Refining an antibody Fv against a Kurthia acetyltransferase

The site on this Kurthia acetyltransferase poses a problem of mixed chemistry. Nonpolar side chains from its helices lie beside a strand and loops rich in glutamate, so an antibody must cover greasy surface while giving charged groups and exposed backbone suitable partners. All structures and outcomes here are computational predictions, untested by experiment.

Target: MLYRYKKAFEKIAMGLLSFMPEEKNLKVLQQTIRIYENEDDWQLYLWKCEEDYIGLVGVEKQPEHWVVRHITVDPSHRGEGIGRQMLEAVAAEEACGELVPCQIVQRYYDNVATKIAKENAHL

Starting Fv: VH: QVQLQQPGAELVRPGASVKLSCKASGYNFLFRSINWFKQRPDQGLEWIGRINSIKEKVHYNQKFKDKAILTVDRSSSTAYMQLSSLTSEDSAVYYCTRAQYDSDGGAYIHYWGQGTSVTVSS VL: DVVMTQTPLSLPVSLGDQASISCRSSQTLLDSNGNNPLHWYLQKPGQSPKLLIYKASNRESGVPDRFSGSGSGTDFTLKISRVEAEDLGVYFCSQSPLYRPTFGGGTKLEIK

This is the structural model for those sequences.
């Protein structure tokens, strides 16, 4: 289930973001969260499964399409199709025209946006 | 490999309708819109419209609004275009296409189906 | 609508010649990101168009370096440094889907 980020979820969001290699430094994590809090065209989403937030997607809203800037799934839940489900839910947003990856998430996006994920299920 | 598969030819009578198919493979069909183009030898390529595969929302070229109906079957990853009230002016090659996007906002038609040649004859 | 005008309509050449094709848009294509969403395609007889150049000057993967694109705003050029037999066909310029995608009328590159 996709939920929009709120300040109350800051610690959870930082925990999930820290799984991305570019976001391991605490100062960088705080800067990233501040962008999503302060910039109207940057939107962060959390993915809730039962009682736990186990996934995160961050987008930059451009006039004709949205750019995926961040995507991660808790390592204990990888291989369950959650990344694909998150991207599908974001792409279904009324204001989203097309959903495209930035360079940093390109490889991950391509793996979950295609139906070729059998070998990746071992990760 | 991204592929858009179209039937090669359709022979139809004036006044009839035809439904053209475009089977997509090699990517998640829900994440990209399908564009349709008409090509006649003397008029080049004309954009008919675009359908968003996940929302099923359609944007039409006004010229084709009363001629074409775009739909998708998301479960089969197939886009359709129905052309109605066919005349000789509808005889053309019809392409389904998919854009490629990059992260700085660029977009361009990159993937083309092989085209369906529609011939309207009595 | 953005009207795309190509010249020439027919370009007869000998193999090994340099070829130059012009495309002009009815309004500027330069976007707020500094990109020109102008693209070049080659269509050989009986085939669908194939992308050669995207965003004015970027060669698509597998396209020989004898193809080059240039220009900005309203005036764009495709050049072929040494024409080969496989380069024959009809060339189209087009502008991005944002402005309701439109194509030039085509330039037929053919042997003299």
């Amino acid at each position: 289930m996709l939920y929009r980020y709120k300040k109350a979820f800051e610690k959870i969001a930082m925990g999930l973001l820290s799984f991305m290699p570019e976001e391991k430094n605490l100062k960088v994590l705080q800067q990233t969260i501040r962008i999503y809090e302060n910039e109207d065209d940057w939107q962060l989403y959390l993915w809730k499964c039962e009682e736990d937030y186990i996934g995160l997607v961050g987008v930059e809203k451009q006039p004709e399409h949205w750019v995926v800037r961040h995507i991660t799934v808790d390592p204990s839940h990888r291989g369950e199709g959650i990344g694909r489900q998150m991207l599908e839910a974001v792409a279904a947003e009324e204001a989203c025209g097309e959903l495209v990856p930035c360079q940093i998430v390109q490889r991950y996006y391509d793996n979950v946006a295609t139906k070729i994920a059998k070998e990746n299920a071992h990760l | 490999q991204v592929q858009l598969q179209q039937p090669g030819a359709e022979l139809v009578r004036p006044g009839a309708s035809v439904k053209l198919s475009c089977k997509a493979s090699g990517y998640n069909f829900l994440f990209r819109s399908i564009n349709w183009f008409k090509q006649r030898p003397d008029q080049g390529l004309e954009w008919i419209g675009r359908i968003n595969s996940i929302k099923e929302k359609v944007h039409y070229n006004q010229k084709f609004k009363d001629k074409a109906i775009l739909t998708v079957d998301r479960s089969s990853s197939t886009a359709y275009m129905q052309l109605s009230s066919l005349t000789s002016e509808d005889s053309a090659v019809y392409y389904c296409t998919r854009a490629q996007y990059d992260s700085d906002g660029g977009a361009y038609i990159h993937y083309w189906g092989q085209g369906t040649s529609v011939t309207v004859s009595s | 609508d953005v009207v795309m005008t190509q010249t020439p309509l027919s370009l007869p050449v000998s193999l090994g010649d340099q070829a130059s094709i012009s495309c002009r848009s009815s309004q500027t294509l330069l976007d707020s990101n500094g990109n020109n969403p102008l693209h070049w395609y080659l269509q050989k007889p009986g085939q669908s168009p194939k992308l050669l150049i995207y965003k004015a000057s970027n060669r698509e993967s597998g396209v020989p370096d004898r193809f080059s694109g240039s220009g900005s705003g309203t005036d764009f050029t495709l050049k072929i440094s040494r024409v080969e037999a496989e380069d024959l066909g009809v060339y189209f310029c087009s502008q991005s889907p944002l402005y309701r995608p439109t194509f030039g009328g085509g330039t037929k590159l053919e042997i003299k």

Residues are numbered sequentially along each chain, without an antibody numbering scheme. At the start, heavy-chain CDR-H1 lies against target L87, E88 and A113 and hydrogen-bonds to E98, L99 and Y109. CDR-H2 meets target E88, A91 and the loop around E94, while CDR-H3 rests on E98, V100 and C102. Each variant is built on, and compared with, the best design so far, called the baseline.

1. Heavy-chain N52I/S103N with light-chain N33K is predicted to improve binding. Heavy-chain I52 packs against target G97, where the asparagine made a backbone hydrogen bond. Heavy-chain N103 gives up the contact with target C102, and light-chain K33 only grazes target Q62. Nearby, heavy-chain F31 gains a backbone hydrogen bond to target L99, and heavy-chain R32 trades its hydrogen bonds for a salt bridge to target E98. This rearrangement may explain the gain, although no single replacement can be credited. All three enter the baseline.

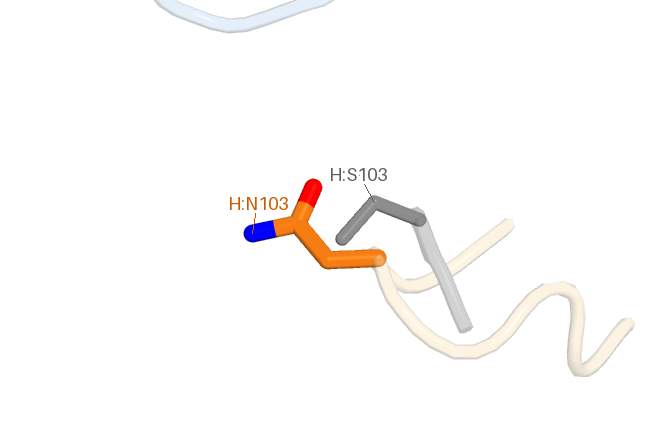
Heavy-chain S103N, with the old side chain in gray and the new in orange; target residues, blue in these close-ups, are too distant to appear here. Throughout, dashed lines are the polar contacts of just the one model drawn; the discussion ignores those that don't recur across predictions.

2. Heavy-chain F31I/I52S/K57R is predicted to bind far worse, and no reliable pose emerges. In the baseline, F31 lies among target L87, E88, A91, L99 and Y109, I52 covers target G97, and K57 has no lasting contact. Shrinking two packing side chains at once plausibly undermines the interface.

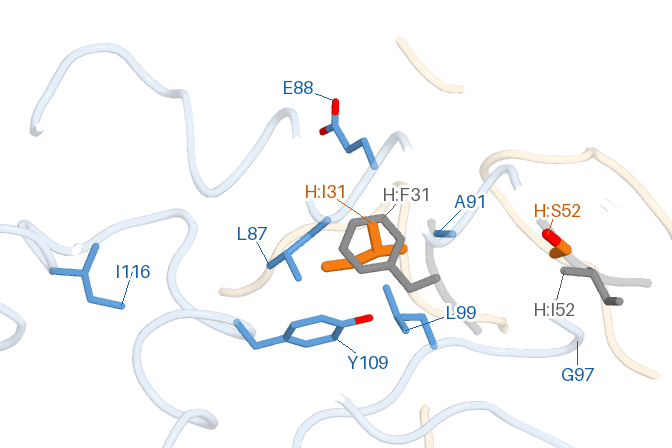
Heavy-chain F31I/I52S with target L87, E88, A91, G97, L99, Y109 and I116.

3. Heavy-chain F31K alone is predicted to be very harmful. The complex can no longer be modelled with confidence. Lysine brings a flexible, charged chain to the largely nonpolar pocket that held the phenyl ring, so lost packing and the cost of burying a charge are likely causes.

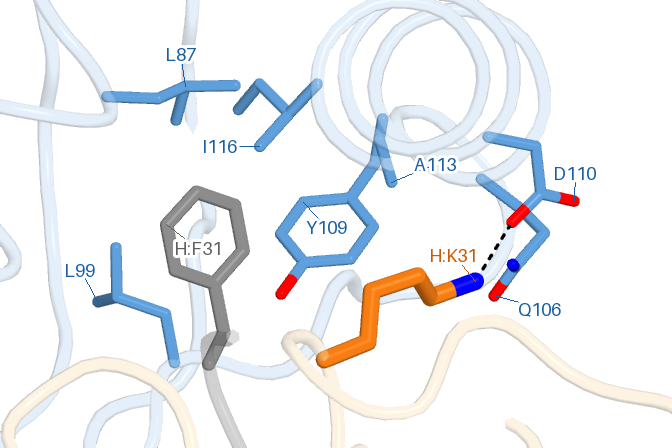
Heavy-chain F31K with target L87, L99, Q106, Y109, D110, A113 and I116.

4. With heavy-chain R50L/G105V, the modelled interface deteriorates sharply. No dependable pose remains. R50 only brushed target E64 and G105 had no persistent partner, so direct contacts explain little. Removing a positive charge near an acidic surface, or restricting a flexible glycine in CDR-H3, could be responsible.

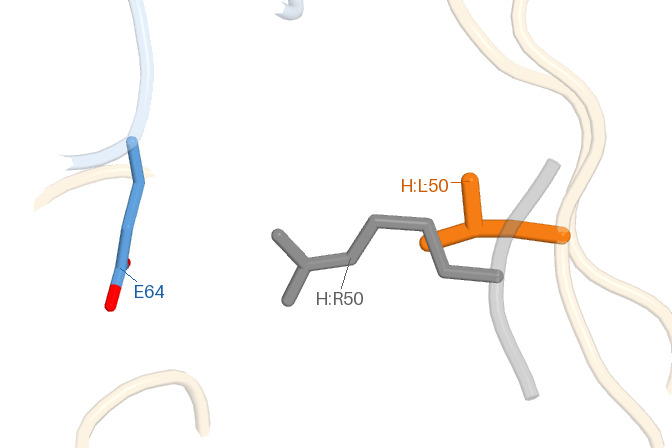
Heavy-chain R50L with target E64.

5. Heavy-chain N28A/D104L is predicted to bind far better. A28 packs on target Y109 and A113 just as the asparagine did, and neither residue at 104 holds a steady contact. Heavy-chain F31 regains target A113, while heavy-chain S33 loses a hydrogen bond to target E98. These small shifts hardly account for so large a gain. Alanine may suit the helix face better than an amide, and removing aspartate may ease repulsion from the acidic site. Both replacements join the baseline.

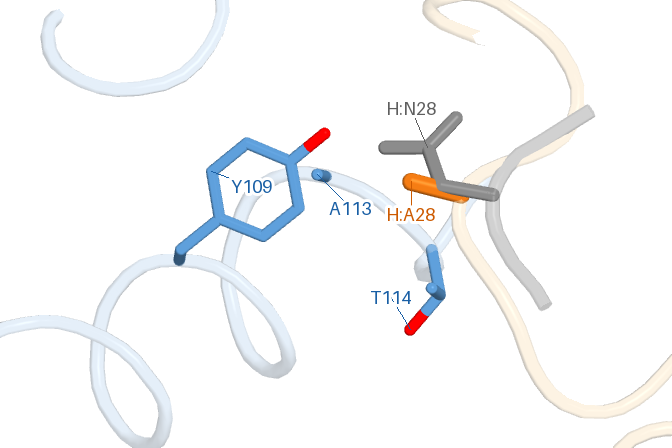
Heavy-chain N28A with target Y109, A113 and T114.

6. Heavy-chain L30M/S33A with light-chain P97S is predicted to be harmless but brings no gain. Heavy-chain M30 packs on target E88 as leucine did. Heavy-chain A33 keeps both the packing and the hydrogen bond to target E98, since that bond uses the binder's backbone. Light-chain S97 loses only a glancing contact with target E64. The baseline stands.

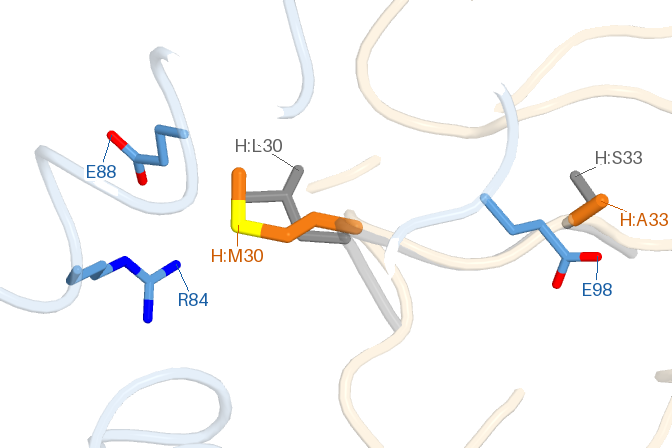
Heavy-chain L30M/S33A with target R84, E88 and E98.

7. Heavy-chain S33A/Y101N/G105P is predicted to impair binding. Y101 packed on target H65, E98 and V100 and hydrogen-bonded to E98, and the shorter asparagine keeps none of this. P105 picks up target Q62, and A33 again preserves its contacts. The missing aromatic ring is the likeliest cause, though proline may also constrain the loop.

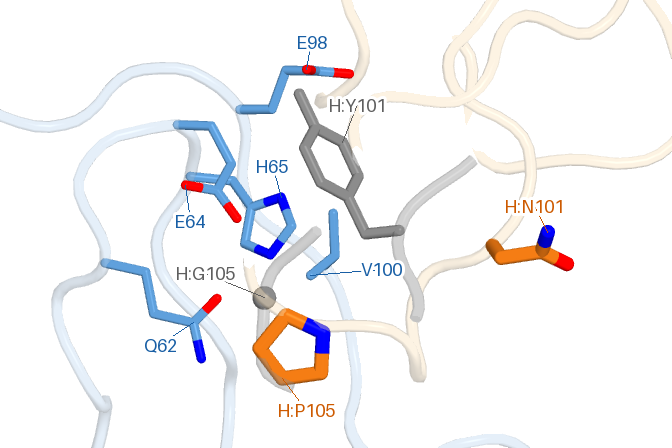
Heavy-chain Y101N/G105P with target Q62, E64, H65, E98 and V100.

8. The modelled interface deteriorates greatly with heavy-chain F31Y/I54L/G105N. Y31 keeps the backbone bond to target L99 but leaves E88 and A113 and reaches I116. L54 retains target A91 without E88, N105 finds no partner, and heavy-chain L30 also slips off E88. The added hydroxyl may shift the ring in its pocket, but the other replacements could share the blame.

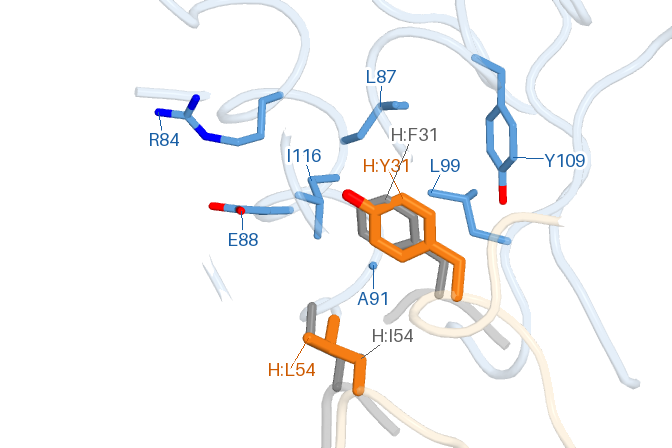
Heavy-chain F31Y/I54L with target R84, L87, E88, A91, L99, Y109 and I116.

9. Heavy-chain R32G is predicted to bind worse. Arginine formed a salt bridge with target E98 and packed on E98 and V100, whereas glycine scarcely reaches E98. Heavy-chain S33 and R98 form new polar contacts with that glutamate, but these apparently cannot replace a side chain that supplies both charge and packing.

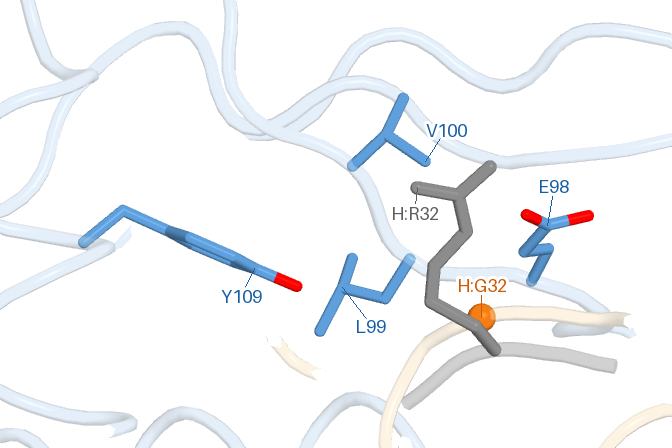
Heavy-chain R32G with target E98, L99, V100 and Y109.

10. Heavy-chain A28N/L30Y/S33K is predicted to impair binding severely. Its pose is too uncertain for new contacts to be read. All three CDR-H1 side chains grow, at positions that lay against target Y109 and A113, E88, and E98, respectively. Crowding is a reasonable but unproven explanation.

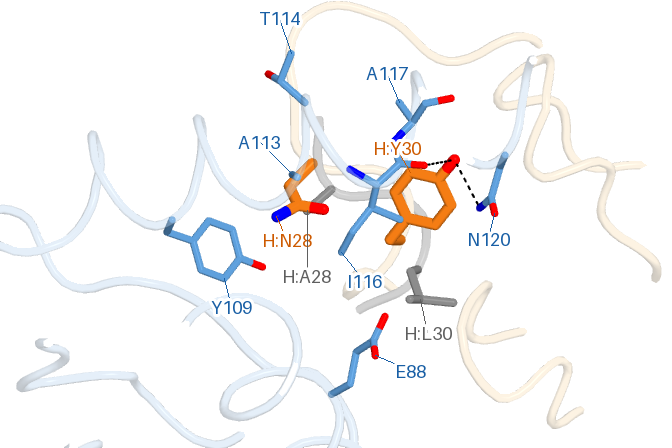
Heavy-chain A28N/L30Y with target E88, Y109, A113, T114, I116, A117 and N120.

11. Heavy-chain S33R/I54P is predicted to be very harmful. R33 adds a salt bridge to target E98 and a hydrogen bond to the backbone of E64. However, P54 loses the packing on target E88 and A91, and heavy-chain K55 exchanges its bond to the target E94 backbone for one to A91. Proline may distort CDR-H2, or arginine may crowd its surroundings. Either way, extra polar contacts do not guarantee a better modelled interface.

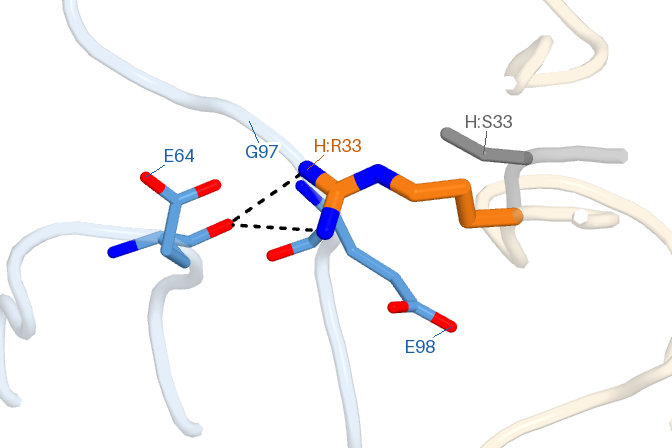
Heavy-chain S33R with target E64, G97 and E98.

12. Heavy-chain Y27F/L30F/F31Y is predicted to bind much worse. F27 loses a faint contact with target T114, and F30 moves from target E88 to I116. Y31 again leaves target E88 and reaches I116, this time losing Y109 as well. The bulkier pair at 30 and 31 seems to seat CDR-H1 differently, and new polar contacts elsewhere do not compensate.

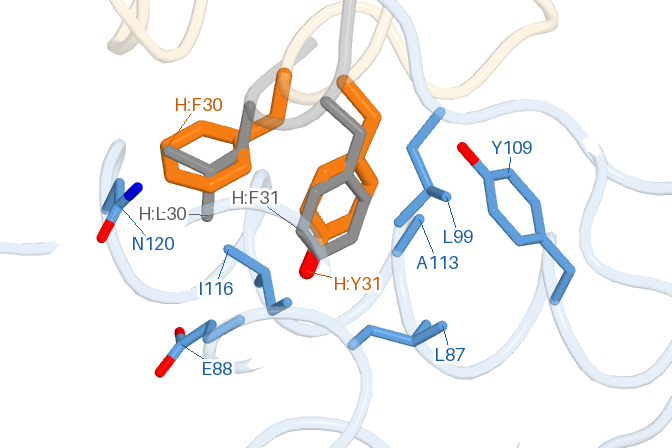
Heavy-chain L30F/F31Y with target L87, E88, L99, Y109, A113, I116 and N120.

13. For heavy-chain L30Y/I52M with light-chain K33R, the modelled interface deteriorates markedly. Heavy-chain Y30 abandons target E88 for I116, while heavy-chain M52 still covers target G97. Light-chain R33 replaces lysine's hydrogen bond to target Q62 with marginal contacts, and heavy-chain A28 and F31 each lose a packing partner. An aromatic residue at heavy-chain 30 again accompanies a large setback, although its effect is not isolated.

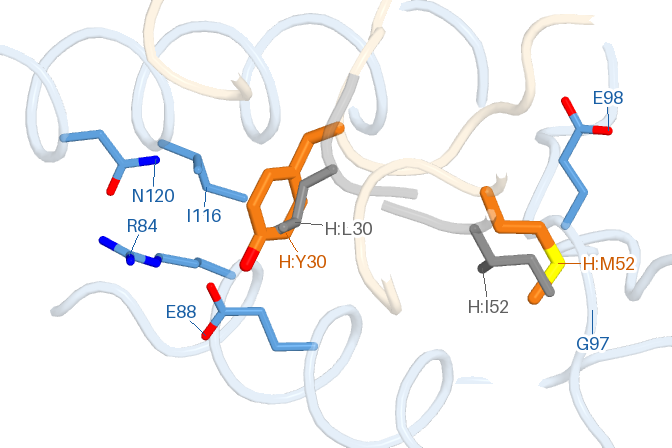
Heavy-chain L30Y/I52M with target R84, E88, G97, E98, I116 and N120.

14. Heavy-chain I54F is predicted to be helpful. Phenylalanine keeps the packing on target E88 and A91 and extends it to A92, probably because small alanines leave room for a broad ring against the helix. Heavy-chain L30 shifts from target E88 to R84, and heavy-chain S33 regains a hydrogen bond to target E98. The replacement is kept.

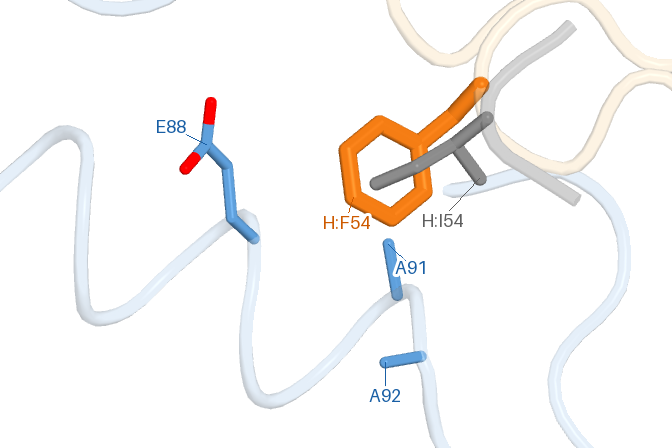
Heavy-chain I54F with target E88, A91 and A92.

The best design overall is variant 14, which carries heavy-chain N28A/N52I/I54F/S103N/D104L and light-chain N33K. It has a confidently modelled interface and is predicted to bind far better than the starting Fv.

Final Fv: VH: QVQLQQPGAELVRPGASVKLSCKASGYAFLFRSINWFKQRPDQGLEWIGRIISFKEKVHYNQKFKDKAILTVDRSSSTAYMQLSSLTSEDSAVYYCTRAQYDNLGGAYIHYWGQGTSVTVSS VL: DVVMTQTPLSLPVSLGDQASISCRSSQTLLDSKGNNPLHWYLQKPGQSPKLLIYKASNRESGVPDRFSGSGSGTDFTLKISRVEAEDLGVYFCSQSPLYRPTFGGGTKLEIK

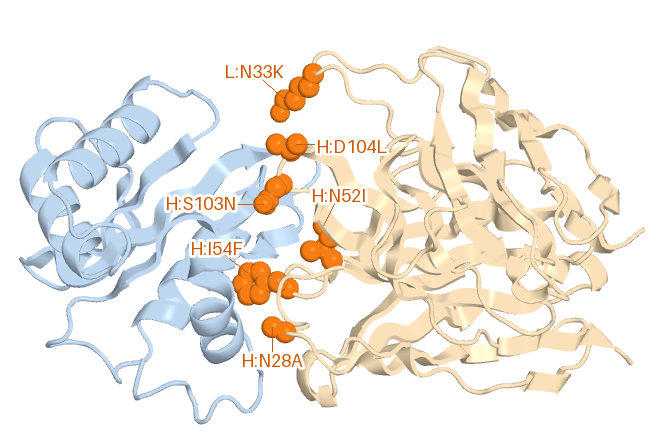
The final complex, with the target in pale blue, the Fv in pale orange and side chains that differ from the start as orange spheres.

Against this target, the predictions favor two phenylalanines on the helical surface. Heavy-chain F31 fills the pocket formed by target L87, A91, L99, Y109 and A113, and heavy-chain F54 covers target E88, A91 and A92. Around them, the preferred heavy-chain residues are small at 28 and 33, leucine or methionine at 30, and isoleucine at 52, although these were only tested in combinations.

The acidic part of the site favors positive charge and hydrogen-bond donors. In the final model, heavy-chain R32 and R50 pair with target E98, and R50 also with E64. Heavy-chain Y101 packs along the strands and bonds to E98, while heavy-chain K55 engages the backbone of target E93, E94 and C96.

The predictions argue most directly against lysine at heavy-chain 31 and against removing heavy-chain R32. With less certainty, they also disfavor aromatics at heavy-chain 30, tyrosine or isoleucine at 31, long basic side chains at 33, proline at 54, and the loss of R50, Y101 or G105.